# Designing a minibinder against a Hoeflea pentapeptide repeat protein

The target is a pentapeptide repeat protein from Hoeflea.

Target sequence: MTKLIQASIAAIISLSFSNAAMAACSDPLGPKVDWSGCDKNHAYLTSADLTGADLTGANLYAANLYNADLGGADLRRADLTYANLMDAYLYGADMTDAIWTDGRLCAANSIGVCK

Starting binder sequence: QKKFKKLSQEEFLEKMIEIDPENAEEYKKLIEKIKAIKSGEIVTAEEFLKVQSDYQRILEENQDSYDELQEELNQ

Computed backbone of the complex, before any changes:
Amino acid sequence: MTKLIQASIAAIISLSFSNAAMAACSDPLGPKVDWSGCDKNHAYLTSADLTGADLTGANLYAANLYNADLGGADLRRADLTYANLMDAYLYGADMTDAIWTDGRLCAANSIGVCK
Amino acid sequence: QKKFKKLSQEEFLEKMIEIDPENAEEYKKLIEKIKAIKSGEIVTAEEFLKVQSDYQRILEENQDSYDELQEELNQ
């Protein structure tokens, strides 16, 4: 994105956020990856190392997270509907306000477990 | 954390049989369902979601035991 002379700073920032969000969502999986707000529906994440990842507001609908390490991940407001979380490691993960695999809303203080 | 050992769902439920024998039959049945799914048994989406929901409920009810077992695994 080249600099624009008189686009408002807000408009430039908004476009930059859109481009950065798309680029951030293309970041390779790994610990502490920032996938906040990203669309990862149906993603194949079996055994992925997502320790400490930022997954706030991420779309993980029907994602395969079998045996994934989500320890300490931020999953607040993430959509996990129909996701496969068998043997996923969730210790310390914050699932507050996430949509659980069966569609229920996780309560406040859902740390390590959807309450 | 470096090399980290994760407590699997089956391992946790197997320990729960010892910790809470009053509910041992529930744990054994869930272990069998988990093993069947892992071995490739075809199940409906409803059955799959029920297995995950049942495990989550047990985990929520026994989170202290889970945390203790998980910490022991990594000592």
């Amino acid at each position: 994105m080249t600099k624009l002379i008189q686009a408002s700073i807000a408009a430039i920032i908004s476009l930059s956020f859109s481009n950065a969000a798309m680029a951030a969502c293309s970041d390779p999986l790994g610990p502490k990856v920032d996938w906040s707000g990203c669309d990862k529906n149906h993603a194949y994440l079996t055994s992925a190392d997502l320790t400490g990842a930022d997954l706030t507001g991420a779309n993980l609908y029907a994602a395969n997270l079998y045996n994934a390490d989500l320890g300490g991940a931020d999953l607040r407001r993430a959509d996990l509907t129909y996701a496969n979380l068998m043997d996923a490691y969730l210790y310390g993960a914050d699932m507050t306000d996430a949509i659980w695999t069966d569609g229920r809303l996780c309560a406040a203080n859902s740390i390590g477990v959807c309450k | 954390q470096k090399k980290f050992k994760k407590l699997s769902q089956e391992e946790f439920l197997e320990k729960m049989i010892e910790i809470d024998p009053e509910n041992a039959e529930e744990y054994k049945k869930l272990i069998e369902k988990i093993k069947a799914i892992k071995s490739g048994e075809i199940v409906t989406a409803e059955e799959f979601l029920k297995v995950q929901s049942d495990y989550q409920r047990i985990l929520e009810e026994n989170q202290d035991s889970y945390d203790e077992l998980q910490e022991e695994l990594n000592q």

All structures and binding effects described here are predicted by computation, and none has been measured.

## Variant 1: I37K and Q52R

Mutating the binder with I37K and Q52R is expected to hurt binding greatly. In the parent sequence, the best design so far, Ile37 in helix 2 rests against target Met86, while Gln52 in helix 3 hydrogen bonds to the backbone of target Ala83, Leu85 and Met86. The variant cannot be placed reliably on the target. Both mutations bring positive charge to a snug, uncharged site, a plausible cause. The parent is kept.

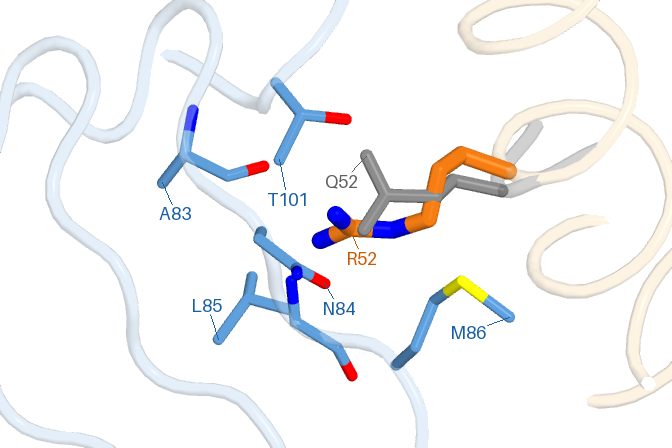
Q52R overlaid on the parent's pose near target Ala83, Leu85 and Met86, with the old side chain gray, the new one orange and target residues blue. Throughout, dashed lines are the polar contacts of just the one model drawn; the text counts only contacts that most of the models share.

## Variant 2: K6T and I34F

Together, K6T and I34F are expected to hurt severely, and are discarded. The binder's loop residue Lys6 hydrogen bonds to the backbone and side chain of target Asn67 and lies against target Tyr89. Binder Ile34, in helix 2, touches target Met86. No dependable complex emerges, perhaps because threonine lacks lysine's reach or because phenylalanine crowds the methionine.

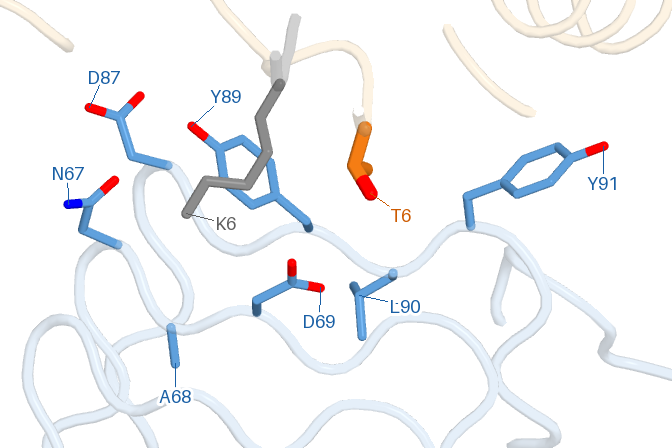
K6T beside target Asn67, Asp69 and Tyr89.

## Variant 3: Q52R and E60N

Pairing Q52R with E60N is expected to hurt greatly, so the parent stands. Binder Glu60, in helix 3, lies along target Val113 and Lys115, which a shorter asparagine may not reach. Arginine at binder position 52 can donate hydrogen bonds but cannot accept them as glutamine does. Its recurrence makes it a suspect, although the new contacts are uncertain and neither mutation is isolated.

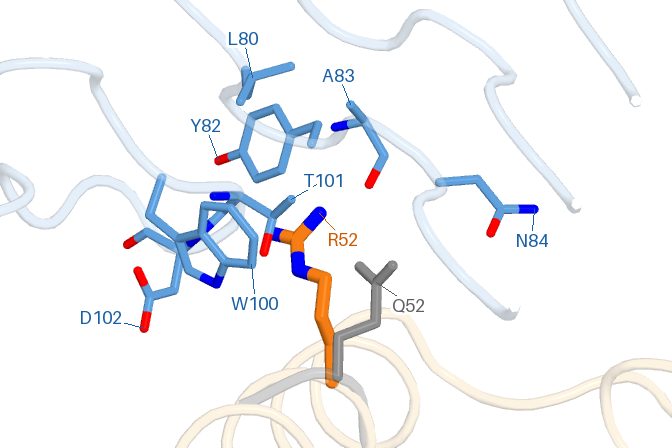
Q52R superimposed on the parent's pose, with target Tyr82, Ala83, Asn84 and Thr101.

## Variant 4: I37W and Q56D

The combination of I37W and Q56D is expected to hurt badly and is dropped. Tryptophan may be too bulky for the space binder Ile37 fills beside target Met86. In helix 3, binder Gln56 meets target Trp100 and Val113, nonpolar neighbors that would offer a short, charged aspartate little compensation for lost water. The variant's placement is too doubtful to confirm either idea.

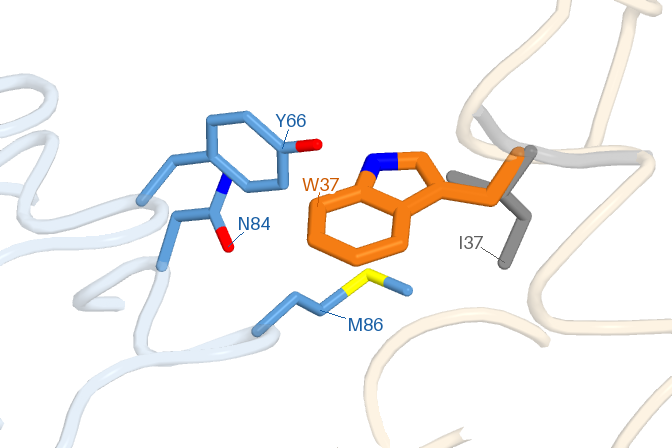
I37W overlaid on the parent's pose near target Tyr66, Asn84 and Met86.

## Variant 5: Q56D and L59Q

With L59Q as its partner, Q56D is expected to hurt, and the parent is retained. Binder Gln56 and Leu59 sit about one helical turn apart, and both touch target Val113. The variant has no clear binding position. Making this stretch of helix 3 more polar probably suits the valine poorly.

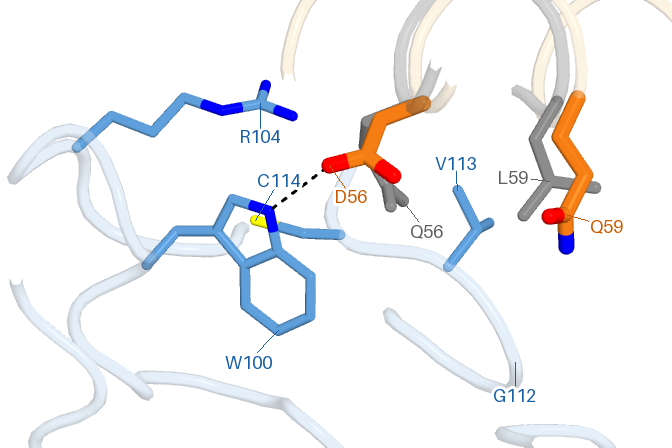
Q56D and L59Q with target Trp100, Arg104 and Val113.

## Variant 6: K6Y and Q52K

K6Y plus Q52K is expected to hurt severely, and neither is kept. The model gives no trustworthy arrangement of the two proteins. A rigid tyrosine may be unable to reproduce the bonds from binder Lys6 to target Asn67. At binder position 52, lysine shares arginine's limitation, replacing a neutral amide with a charged group that only donates hydrogen bonds.

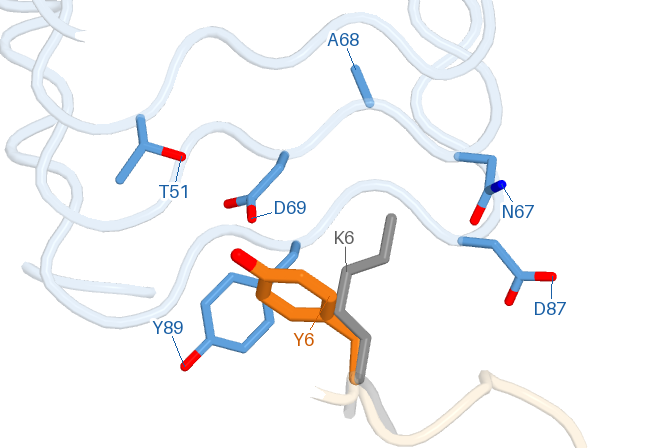
K6Y superimposed on the parent's pose beside target Asn67, Asp87 and Tyr89.

## Variant 7: Q9Y and F48N

Introducing Q9Y and F48N is expected to hurt, leaving the parent in place. Binder Gln9, in helix 1, touches target Met86 and Asp87 and bonds to the latter through its own backbone. Binder Phe48, in helix 3, covers target Asn84 and Met86. The new contacts are unresolved, but asparagine would remove much of that nonpolar cover, and tyrosine may fit awkwardly.

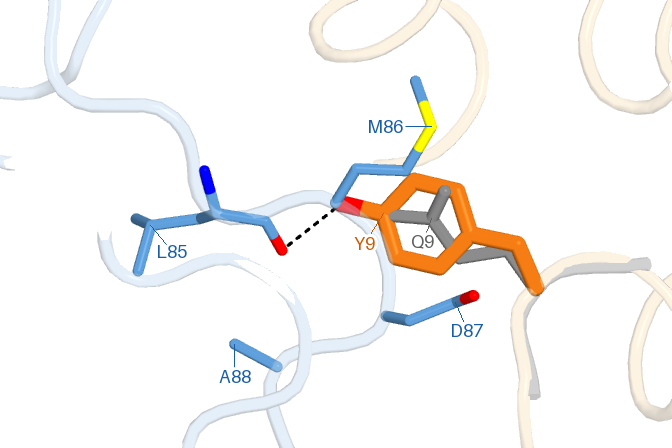
Q9Y next to target Leu85, Met86 and Asp87.

## Variant 8: I34V and Q63L

The mutations I34V and Q63L are expected to hurt and are set aside. Binder Gln63, in helix 3, hydrogen bonds to the backbone of target Ile111 and leans on target Val113. A leucine side chain cannot make that bond, while valine at binder position 34 offers target Met86 one carbon less. Either loss could explain why the variant finds no convincing fit.

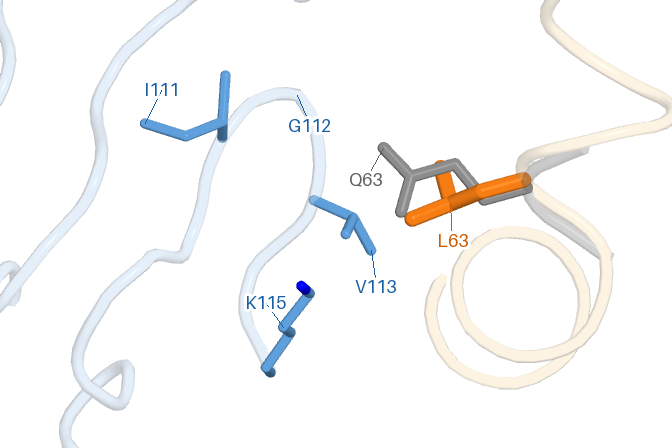
Q63L overlaid on the parent's pose near target Ile111, Gly112 and Val113.

## Variant 9: Q9D and D67E

Together, Q9D and D67E are expected to help greatly. Binder Asp9 keeps the bond from its backbone to target Asp87 and adds a hydrogen bond to that residue's backbone, though it loses touch with target Met86 and brings two negative charges close. Binder Glu67, in helix 3, rests on target Tyr91 as the aspartate did. Elsewhere, binder Gln52 and Gln56 stop packing against target Met86 and Val113, respectively.

The added bond may outweigh the repulsion, but the contacts do not fully explain so large a gain, and neither mutation can claim it alone. Both enter the parent sequence.

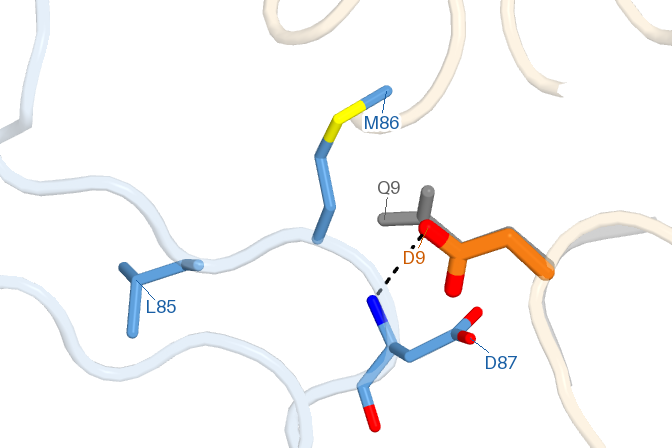
Q9D next to target Leu85, Met86 and Asp87.

## Variant 10: Q52N and Q63K

Against the new parent, Q52N with Q63K is expected to hurt greatly and is not adopted. Both binder glutamines bond to the target's backbone, and without them the binding position is uncertain. Asparagine retains the amide but may fall short of target Ala83, Leu85 and Met86. Lysine adds charge beside the nonpolar target Val113.

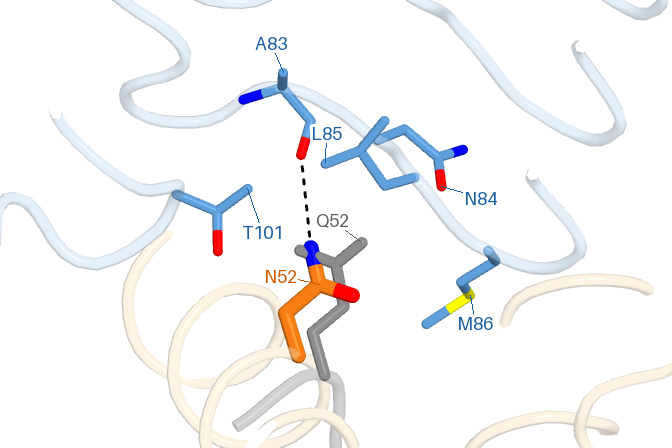
Q52N with target Ala83, Leu85 and Met86.

## Variant 11: K38E and F48M

K38E combined with F48M is expected to hurt badly, so the parent stays. Binder Lys38, in helix 2, lies against target Tyr66 and forms a salt bridge with target Asp87. Glutamate would turn that attraction into repulsion, at an aspartate already close to binder Asp9. Methionine also lacks the flat face of binder Phe48. These remain inferences, since the variant does not dock reliably.

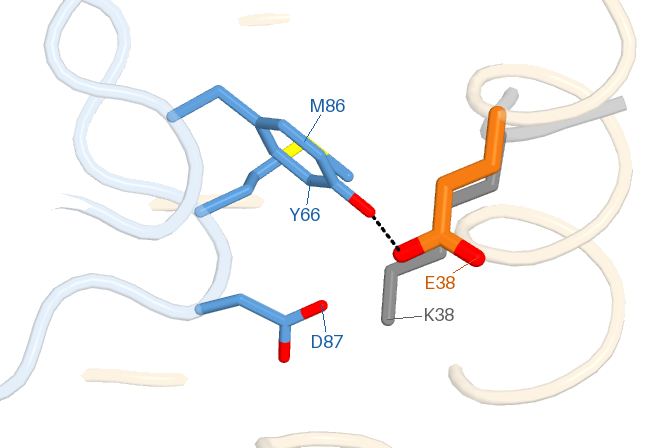
K38E among target Tyr66, Met86 and Asp87.

## Variant 12: F4I and Q52L

The pair F4I and Q52L is expected to hurt severely and is discarded. In the starting model, the binder's loop residue Phe4 touches target Tyr89, and isoleucine removes its aromatic ring. Leucine is close to binder Gln52 in size but has no polar group for the target's backbone. No credible complex results, which fits a need for hydrogen bonding there as well as shape.

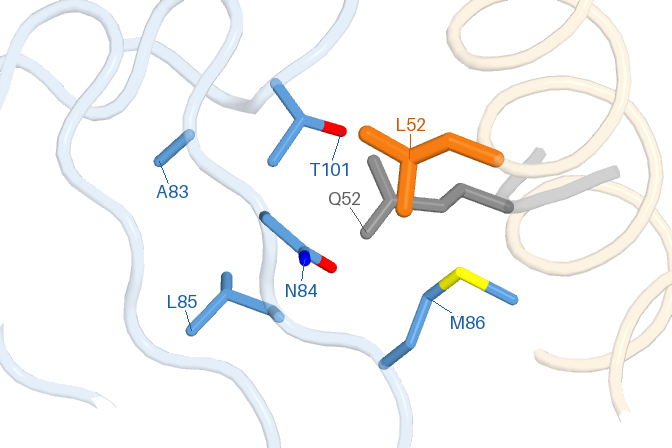
Q52L beside target Ala83, Leu85 and Met86.

## Variant 13: Q52R and E67Y

Q52R, now accompanied by E67Y, is expected to hurt greatly, and the parent is unchanged. Tyrosine could in principle take over the contact between binder Glu67 and target Tyr91, but the model is too uncertain to show it. Arginine at binder position 52 has now fared poorly with three different partners, suggesting that it is itself a liability.

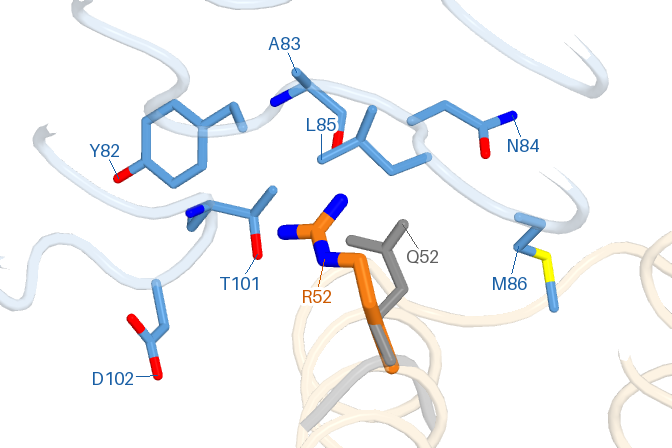
Q52R superimposed on the parent's pose near target Ala83, Leu85, Met86 and Thr101.

## Variant 14: K6Q and Q56I

Making K6Q and Q56I together is expected to hurt badly, and neither is carried forward. Glutamine can hydrogen bond, but it lacks the charged tip that binder Lys6 presents to target Asn67. Isoleucine branches close to the backbone and may meet target Trp100 less comfortably than binder Gln56 does. The variant's own contacts cannot be assigned.

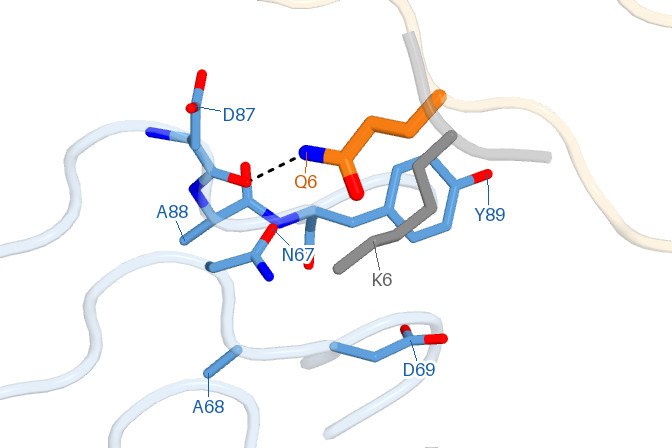
K6Q near target Asn67, Asp69 and Tyr89.

## Variant 15: K6V and V51I

K6V with V51I is expected to hurt severely, so both are dropped. Binder Val51, in helix 3, only grazes target Met86, and isoleucine enlarges it modestly. Valine at binder position 6 cannot supply side-chain bonds to target Asn67. As with every earlier replacement of that lysine, no reliable placement is found, although each came with a second mutation.

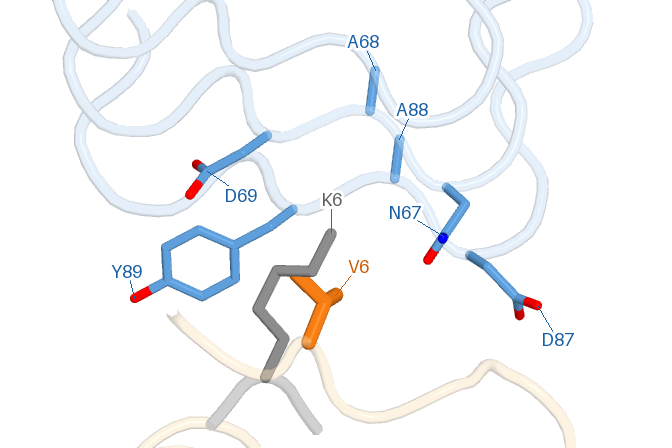
K6V beside target Asn67, Asp87 and Tyr89.

## Variant 16: E67K and Q70P

The mutations E67K and Q70P are expected to hurt greatly, and the parent is retained. Binder Glu67 and Gln70 rest on target Tyr91 and Tyr89, respectively. Proline lacks the backbone hydrogen that a helix needs and may distort the end of helix 3. The charge reversal could also contribute to the variant's ill-defined fit.

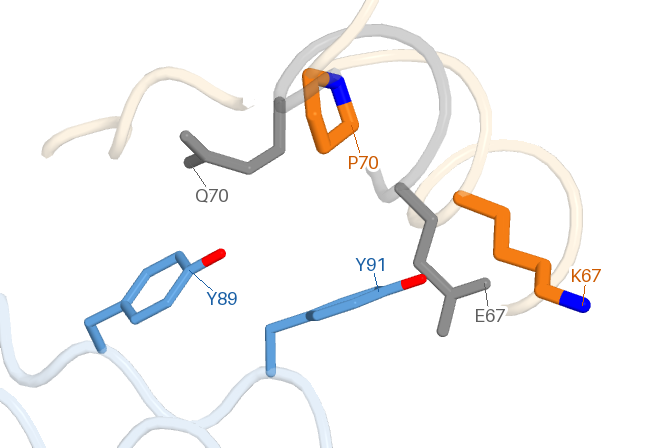
E67K and Q70P with target Tyr89 and Tyr91.

## Variant 17: E60K

On its own, E60K is expected to help. Binder Glu60 lies against target Val113 and Lys115. The lysine keeps only the latter contact in this model and comes near target Arg104, another positive charge. These contacts do not explain the gain, and simple charge pairing would suggest the opposite result. Because the mutation is isolated, however, it earns the credit, and it joins the parent sequence.

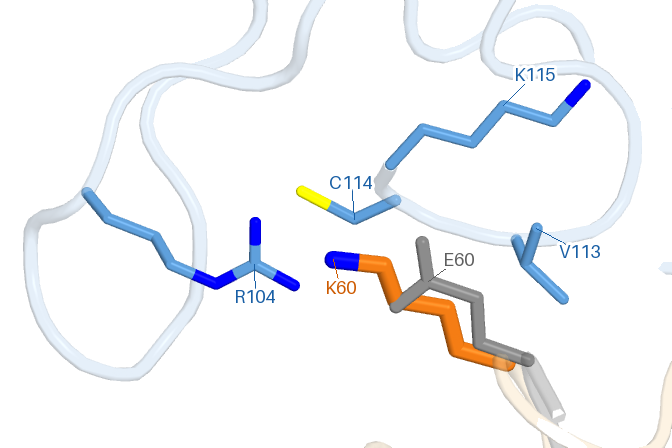
E60K among target Arg104, Val113 and Lys115.

## Variant 18: S53G and Q56H

Adding S53G and Q56H is expected to help. Binder Ser53, in helix 3, only brushes target Asp102, and glycine makes no consistent contact. Binder His56 lies against target Trp100, as the glutamine did. A flat, largely neutral ring may suit tryptophan better than glutamine, charged aspartate or branched isoleucine, though the effect of the glycine cannot be separated. Both mutations pass into the parent sequence.

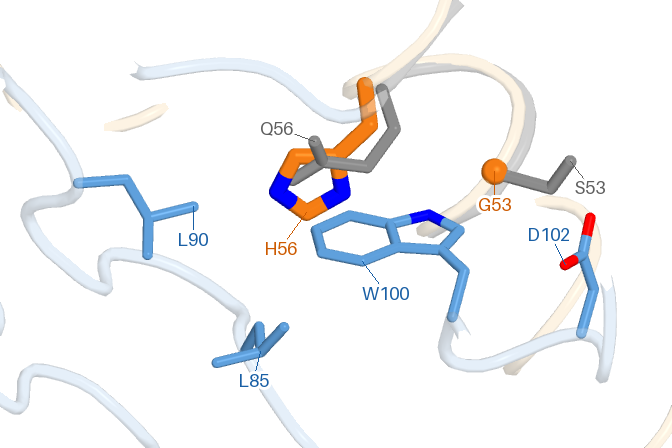
Q56H and S53G near target Trp100 and Asp102.

## Variant 19: F48L and L49E

F48L together with L49E is expected to hurt severely, so the parent stands. Binder Phe48 covers target Asn84 and Met86, and its neighbor Leu49 nestles against target Tyr82 and Thr101. The variant yields no dependable complex. Shrinking one nonpolar side chain and charging the other probably undermines this part of helix 3's binding face.

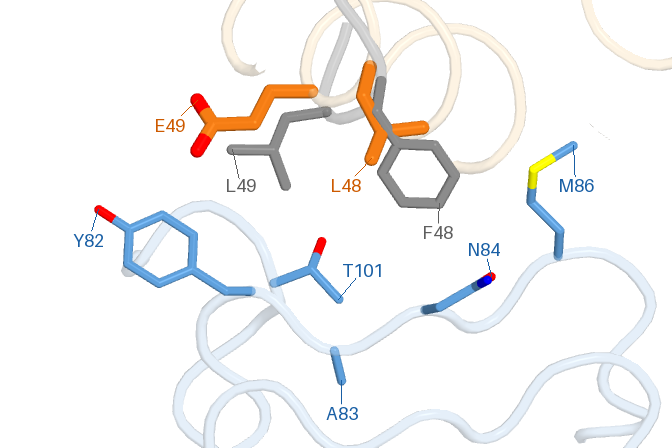
F48L and L49E overlaid on the parent's pose, with target Tyr82, Asn84, Met86 and Thr101.

## The resulting design

The best design is variant 18, which carries Q9D, S53G, Q56H, E60K and D67E. Its interface is modelled with confidence, and it is predicted to bind far better than the starting sequence.

Final binder sequence: QKKFKKLSDEEFLEKMIEIDPENAEEYKKLIEKIKAIKSGEIVTAEEFLKVQGDYHRILKENQDSYEELQEELNQ

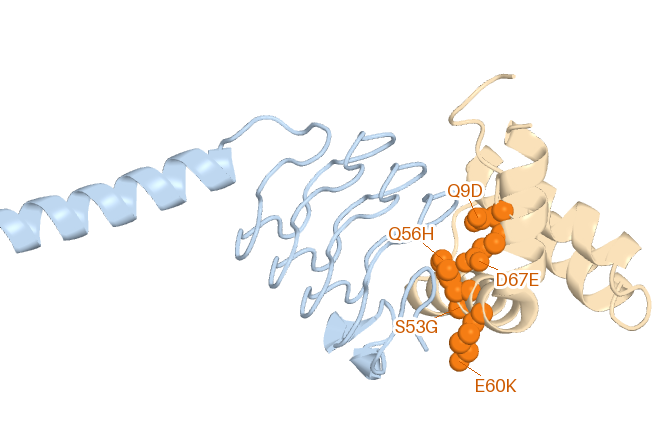
The final complex, with the target pale blue, the binder pale orange and side chains that differ from the start as orange spheres.

## What this target wants from a binder

The predictions favor nonpolar cover for target Met86, supplied by binder Ile34, Ile37 and Phe48. Binder Leu49 extends that cover to target Tyr82 and Thr101, and binder Leu59 meets target Val113.

They also favor polar groups that reach the backbone of the target's loops. Binder Gln52 bonds to target Ala83, Leu85 and Met86, binder Lys6 to target Asn67, binder Gln63 to target Ile111, and binder Asp9 to target Asp87, whose charge is paired with binder Lys38. Along helix 3, the preferred design sets His56 against target Trp100 and Lys60 against target Lys115 and, in the final model, Val113. Its long polar Glu67 and Gln70 lie on the target's Tyr89 and Tyr91 patch, where binder Glu71 adds a hydrogen bond.

The predictions disfavor replacing binder Gln52 or Lys6, adding charge or much bulk to the nonpolar contacts, reversing the charge of binder Lys38, and placing aspartate at position 56 or proline in helix 3. Each of these cautions comes from paired mutations, so they are firmest at binder positions 52 and 6, where varied replacements with varied partners are all expected to hurt greatly.